# Side-chain swaps in a minibinder for a DUF3291 protein

The target is a DUF3291 domain-containing protein from Paracoccaceae.

Target sequence: MFIAVIGGLRVRSALRAPEFFFLTMGSLVQARRAEGVLHASVFPATEGFFSLSVWDSPASMKRYAQSGAHKRAMIRSGRVAVVFPFHHFPCTAIPTQQAALQMWREREALKKTP

Starting binder sequence: SAEEEFFRAFEAKVKILWEYIDRGDREKIREILREIKELLERRAREVEEKHERGEELTPEDLFPFGALQVLEYAERLMAA

Computed backbone of the complex, before any changes:
């Protein structure tokens, strides 16, 4: 059973744009090379920019999350952008970007509903 | 494959971009971003041709389009 991870951010207007691009691309490029990755992409949405990745196991996902470029991106994220919560869910096939975004939105909406 | 060659080249240029960011070399940052944009545009055209041939597109084929949107946003910030 695979694990899909969906997350996103919105760049702060005071931040240098080349660093935002570098951090986003560096993390994505490294994810595509990571052991156990099945899919990695980025895409725009109303809320900002989102990333979708799909992993063959939770362990593979965790190794990427703690790896070089991704870790550097996460450390610097607060200075570059408003970082949205990540959500993950099990899947048996690679979800579409829109399906993953809908899942993210539904979980964010549940936080607001008692 | 063309996809593999694209990602290999893209990764190399992104690493160079960081070196210039780390040095604060604004002229070189602009130069390498131009090169990255050209690479992304070329890959996007390859994907458009794949679609015109009737081949199914994969989620990986969408990468250059999303990356171009991020790059265009970054360029607007730099011009302000």
């Amino acid at each position: 059973m695979f694990i899909a991870v969906i997350g996103g951010l919105r760049v702060r207007s005071a931040l240098r744009a080349p660093e935002f691009f570098f951090l986003t691309m560096g993390s994505l490029v490294q994810a595509r090379r990571a052991e156990g990755v099945l899919h990695a992409s980025v895409f725009p949405a109303t809320e900002g920019f989102f990333s979708l990745s799909v992993w063959d196991s939770p362990a593979s996902m965790k190794r990427y999350a703690q790896s070089g470029a991704h870790k550097r991106a996460m450390i610097r994220s607060g200075r570059v952008a408003v970082v949205f919560p990540f959500h993950h869910f099990p899947c048996t096939a690679i979800p579409t970007q829109q399906a993953a975004l809908q899942m993210w939105r539904e979980r964010e909406a549940l936080k607001k509903t008692p | 494959s063309a996809e593999e060659e694209f990602f290999r080249a893209f990764e190399a240029k992104v690493k160079i971009l960081w070196e210039y960011i780390d040095r604060g070399d604004r002229e070189k940052i602009r130069e390498i971003l131009r090169e990255i944009k050209e690479l992304l545009e070329r890959r996007a055209r390859e994907v458009e041709e794949k679609h015109e041939r009737g081949e199914e597109l994969t989620p990986e084929d969408l990468f250059p389009f999303g990356a171009l949107q991020v790059l265009e946003y970054a360029e607007r910030l730099m011009a302000a």

Every structure here is a prediction, and each verdict on binding comes from calculation rather than measurement.

## Round 1

Problem: The starting binder is our template, the best design so far. What happens with the swap A67→M in its third helix?

Solution: The swap is disfavored by the calculation. Neither version can be placed on the target with confidence, so contacts cannot tell us why. The template keeps A67.

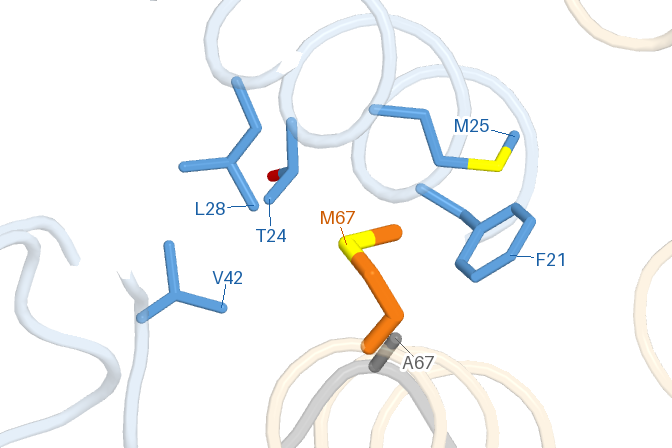
A67→M near target F21, T24, M25, L28 and V42, with the old side chain gray, the new one orange and target residues blue. In every panel, a dashed line is a polar contact in that particular model; a bond that most other predictions lack is treated as absent in the text.

## Round 2

Problem: How does A74→V, further along the binder's third helix, compare?

Solution: It outperforms the template in silico. With alanine there was no reliable pose, whereas V74 now nestles against target A17, F20 and F21. Valine's extra methyl groups plausibly help anchor the helix on this nonpolar patch. V74 is carried forward.

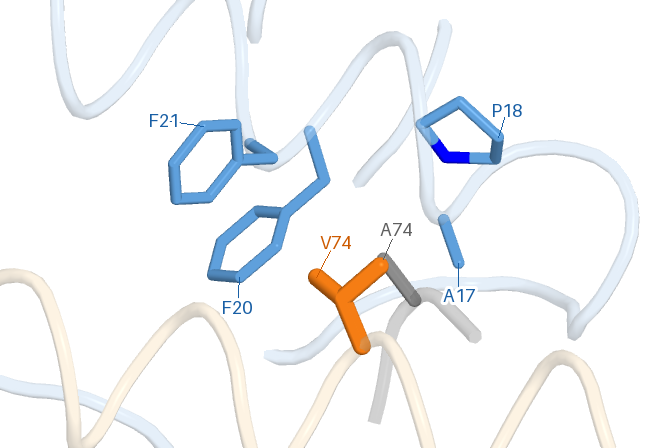
A74→V beside target A17, P18, F20 and F21.

## Round 3

Problem: What follows from F10→D in the binder's first helix?

Solution: The calculation strongly disfavors it. F10 rests on target M25 and V29, and with aspartate the model no longer settles on a pose. A short, charged side chain probably pays to shed water here while covering little of the hydrophobic surface. F10 stays.

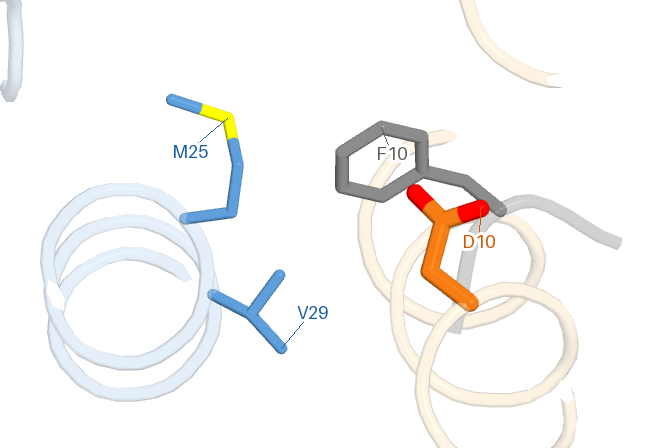
F10→D, laid onto the earlier design's pose, with target M25 and V29.

## Round 4

Problem: Does Q69→F, an aromatic ring in place of an amide on the binder's third helix, make a difference?

Solution: The two score about the same. Either side chain leans on target P44, while binder V70 loses touch with target V42 in the variant. Extra hydrophobicity appears to buy nothing here, and Q69 remains.

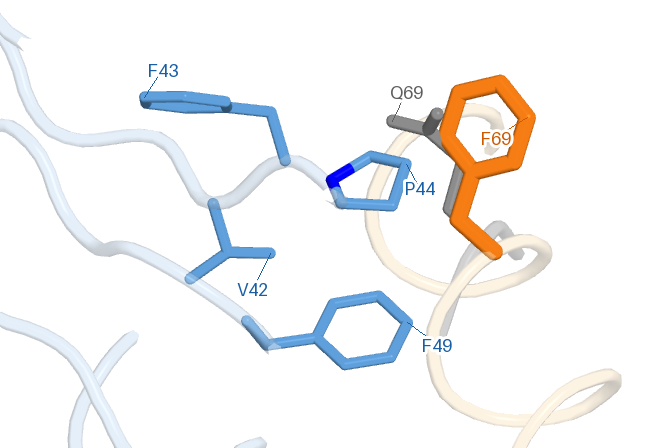
Q69→F with target V42, F43, P44 and F49.

## Round 5

Problem: What about V70→M at the next binder position?

Solution: The calculation finds little to choose between them. Methionine keeps valine's contacts with target F20, F21, T24, V42 and F49, but not M25. Elsewhere, binder I21 reaches target E19, and binder L77 leaves target V11. This hydrophobic site seems to accommodate either shape. The template retains V70.

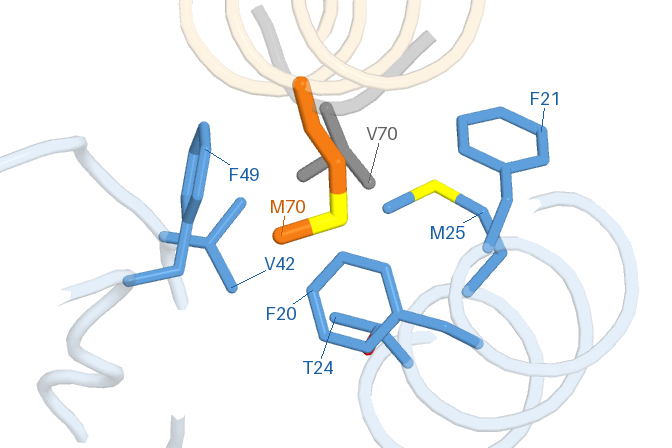
V70→M among target F20, F21, T24, M25, V42 and F49.

## Round 6

Problem: How does the binder fare with F63→K in its third helix?

Solution: The swap is predicted to destabilize the complex. F63 lies against target L28 and V29. Lysine gives up that packing and brings a positive charge close to target R32, and binder V70 also parts from target V42. Lost nonpolar contact and repulsion may both contribute. F63 is kept.

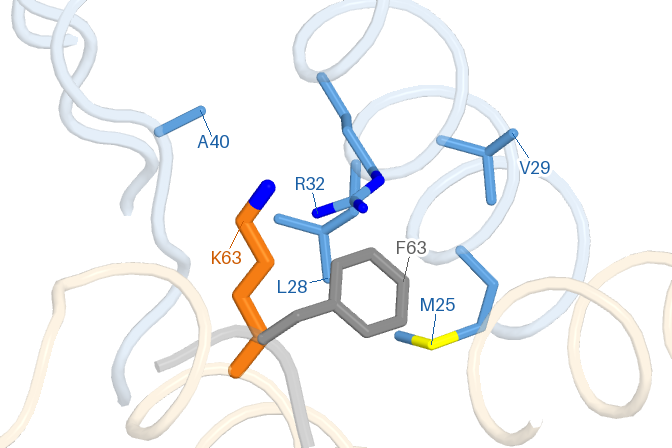
F63→K near target M25, L28, V29, R32 and A40.

## Round 7

Problem: Back in the binder's first helix, what does F7→Q do?

Solution: It scores level with the template. F7 lies against target R32, whereas glutamine finds no lasting partner. Binder I21 and L33 pick up target E19 and P18, respectively, and binder L17 loses target F22. The ring may be dispensable, or these shifts may offset its loss. The template is unchanged.

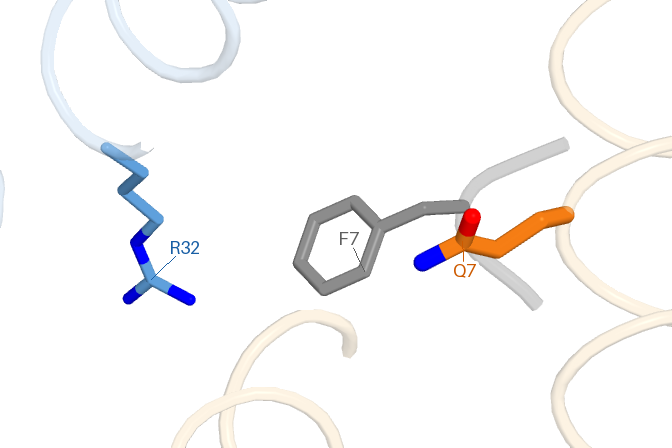
F7→Q beside target R32.

## Round 8

Problem: And if the same binder position takes a small hydrophobic residue, F7→V?

Solution: Predicted binding is essentially preserved. Valine gives up the contact with target R32 and only grazes target R33. Taken with glutamine, this suggests that the ring contributes little. With nothing gained, F7 stays.

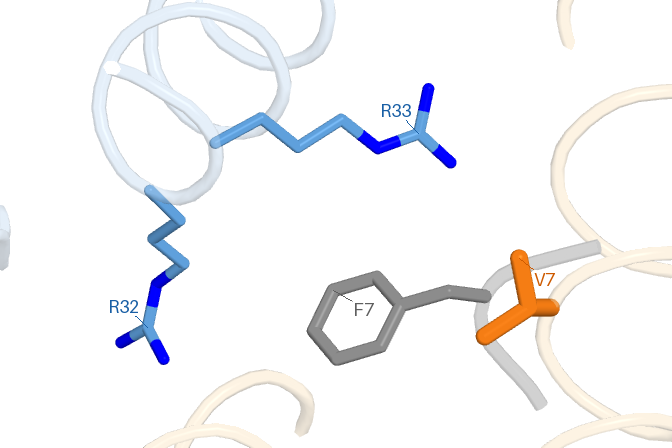
F7→V with target R32 and R33.

## Round 9

Problem: What does A67→V do in the binder, now that the template carries V74?

Solution: It underperforms in silico. A67 sits against target M25, and valine leaves the pose uncertain. Methionine also fell short here, although in the starting design, so there may be room for only a small side chain. Valine's branching is also less suited to a helix. A67 is retained.

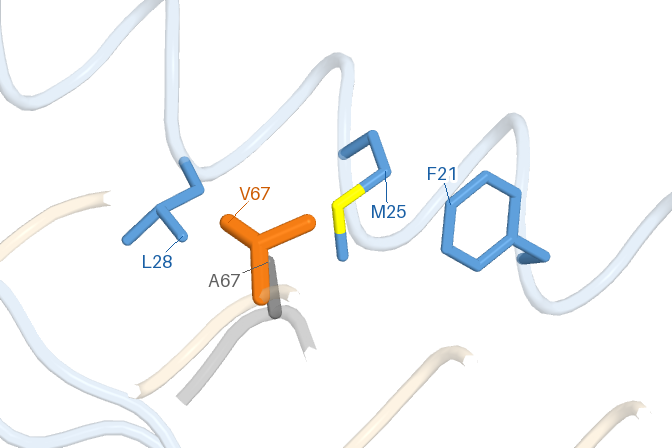
A67→V near target F21, M25 and L28.

## Round 10

Problem: How does the binder respond to F10→H, a smaller and more polar ring?

Solution: It performs on a par with the template. Histidine still touches target M25 but no longer V29. Binder Y73 gains contact with target G48, while binder E11 loses its salt bridge to target R33. The contrast with aspartate suggests that a largely uncharged ring covering M25 is enough. We continue with F10.

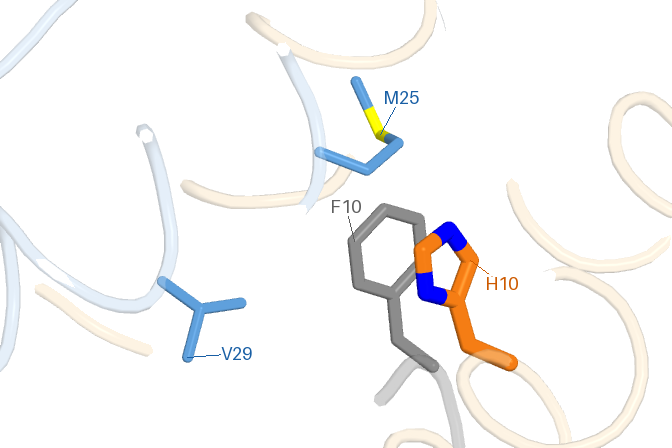
F10→H with target M25 and V29.

## Round 11

Problem: What is the effect of E11→T, which removes a charge from the binder's first helix?

Solution: The calculation is indifferent to it. E11 touches target V29 and forms a salt bridge with target R33, while threonine makes no persistent contact. The bridge apparently adds little, as is common when water competes for both charges. The template keeps E11.

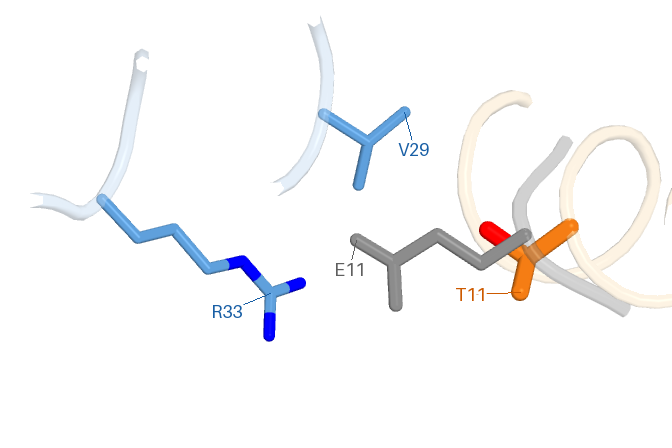
E11→T beside target V29 and R33.

## Round 12

Problem: Does shortening an acid near the binder's N-terminus, E3→D, matter?

Solution: The score hardly moves. E3 forms a salt bridge with target R32, which the shorter aspartate does not maintain. This ion pair, too, seems to bear little weight. E3 stays in place.

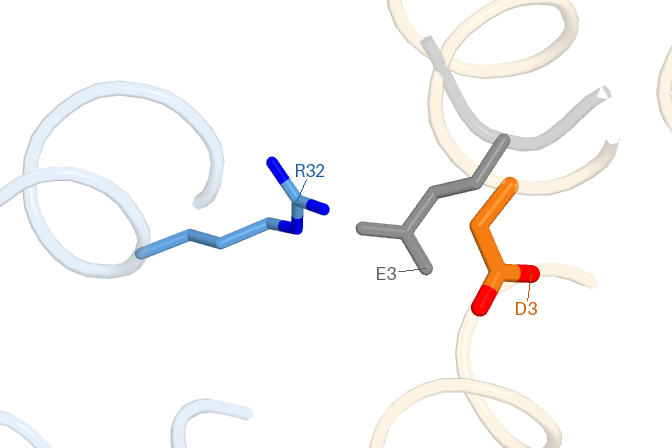
E3→D next to target R32.

## Round 13

Problem: What comes of Y73→F, which removes a hydroxyl from the binder's third helix?

Solution: The variant roughly matches the template in silico. Both rings pack against target V11, F20 and F49, suggesting that the ring matters more than the hydroxyl in this template. Y73 remains.

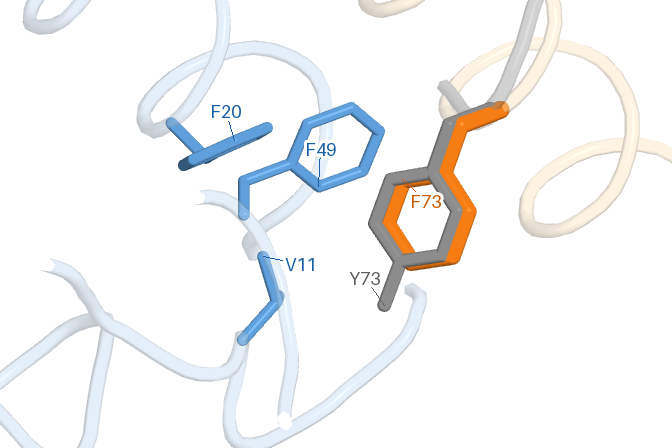
Y73→F against target V11, F20 and F49.

## Round 14

Problem: How does I21→K, in the binder's first helix, turn out?

Solution: It scores far below the template. I21 sits on target P18, and with lysine no dependable pose emerges. Proline's ring offers a nonpolar surface, which isoleucine probably covers better than a flexible chain with a polar tip. I21 is kept.

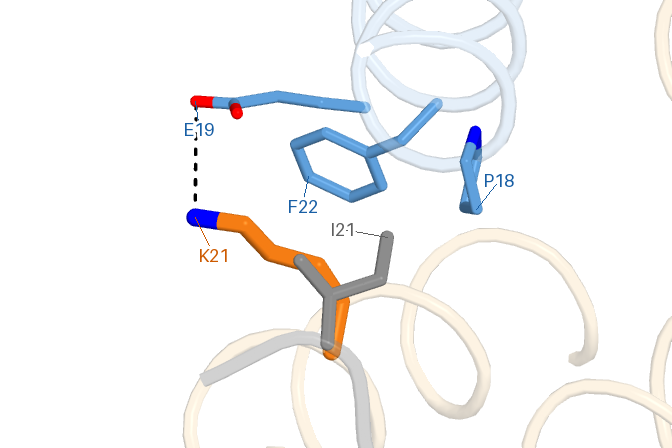
I21→K near target P18, E19 and F22.

## Round 15

Problem: What if the binder's charge at position 11 is reversed, with E11→R?

Solution: The swap is favored by the calculation. It gives up the contact with target V29 and replaces the salt bridge to target R33 with a nearby like charge, while binder L17 loses target F22. The threonine result suggested that the bridge is expendable, but these contacts do not explain a gain. R11 joins the template.

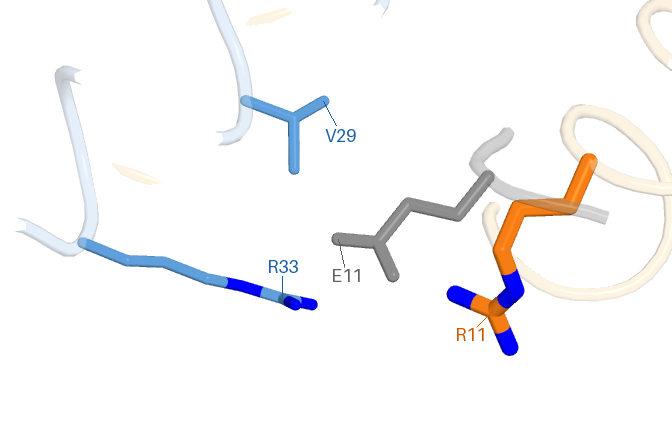
E11→R with target V29 and R33.

## Round 16

Problem: What does a larger side chain do in the binder's first helix, as in V14→F?

Solution: The variant scores below the template. V14 touches target F22, and phenylalanine reaches both F22 and M25. The added contact does not account for the decline, though the ring may crowd a space that valine already fills. V14 stays.

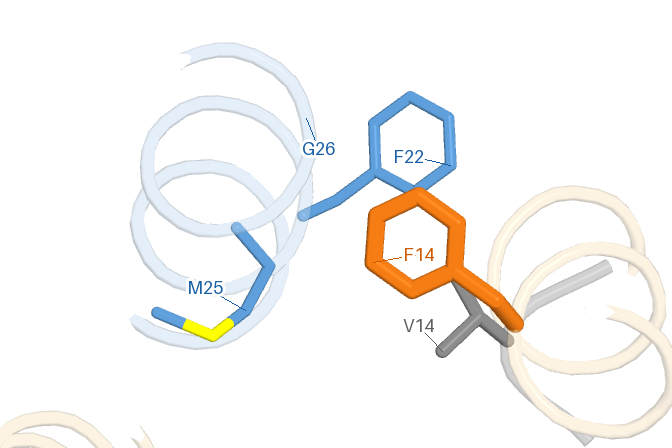
V14→F beside target F22, M25 and G26.

## Round 17

Problem: How does I21→Q, polar but uncharged, behave in the binder?

Solution: It underperforms by a wide margin in silico. Isoleucine's packing on target P18 again gives way to an uncertain pose. Since lysine and glutamine both fare so poorly, the likely cause is the loss of a hydrophobic side chain rather than charge alone. The template holds on to I21.

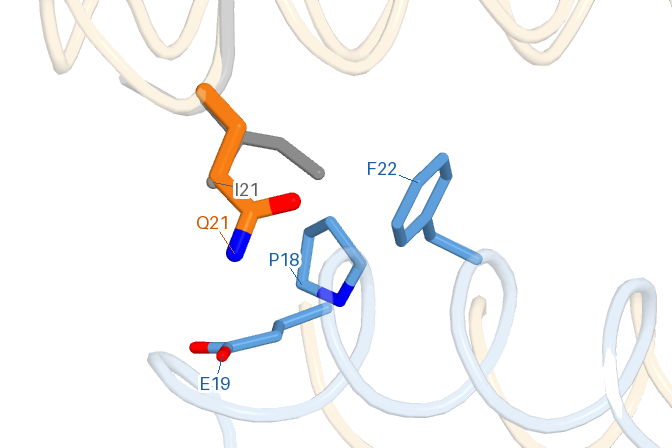
I21→Q, superimposed on the earlier design's pose, with target P18, E19 and F22.

## Round 18

Problem: What results from W18→R in the binder's first helix?

Solution: The swap is predicted to stabilize the complex greatly. W18 rests on target E19 and F22. Arginine keeps the F22 contact and forms a salt bridge with E19, so its long chain and charged tip plausibly suit this mixed surface better.

The interface also shifts. Binder P59 packs against target R33, binder E60 forms a salt bridge with it, and binder L62 meets target R32. Binder R11 is no longer close to target R33, while binder V70 and V74 lose target T24 and F20, respectively. These adjustments may share in the gain. R18 is adopted.

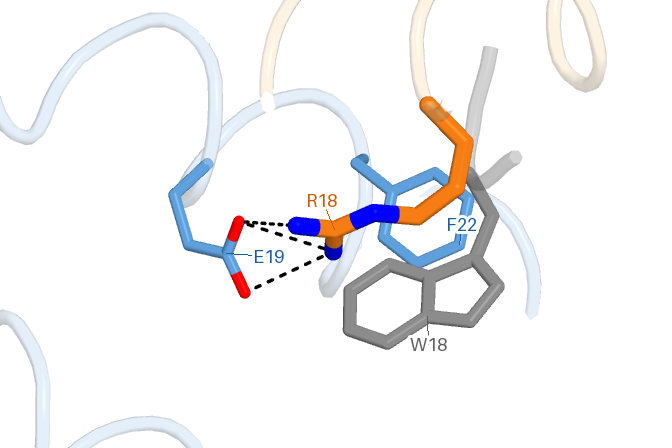
W18→R with target E19 and F22.

## What this target wants

The best design combines A74→V, E11→R and W18→R, and it scores far above the start, with a confidently modelled interface.

Final binder sequence: SAEEEFFRAFRAKVKILREYIDRGDREKIREILREIKELLERRAREVEEKHERGEELTPEDLFPFGALQVLEYVERLMAA

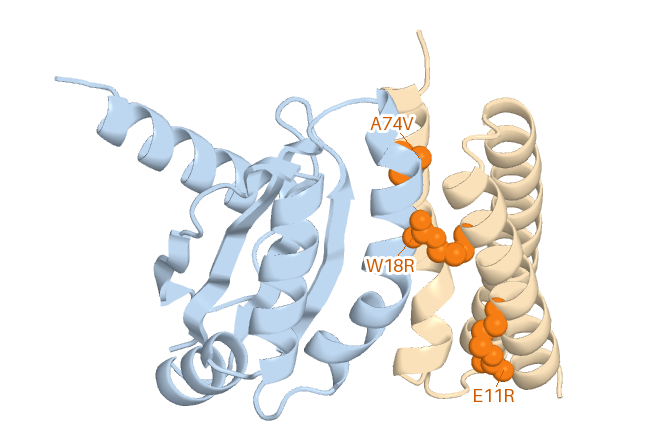
The whole final complex, with the target pale blue, the binder pale orange and side chains that differ from the start as orange spheres.

The predictions favor a mostly hydrophobic interface. On the binder's third helix, that means F63 over target M25, L28 and V29, a small A67 against target M25, valine or methionine at 70 on target F20, F21 and F49, and V74 on target A17 and F21. Position 73 takes an aromatic ring, and in the final model its tyrosine also hydrogen-bonds to the backbone of target V11. The second helix adds I29 on target P18, and L33 and I36 on target F21, though these were never varied.

On the binder's first helix, the calculations favor a ring at 10 over target M25, a compact V14 on target F22, a hydrophobic I21 on target P18, and R18 paired with target E19. Arginine is also preferred at 11, for unclear reasons, while binder positions 3, 7 and 69 tolerate the swaps tried.

The predictions argue against aspartate at binder position 10, lysine at 63, lysine or glutamine at 21, and extra bulk at 14 or 67.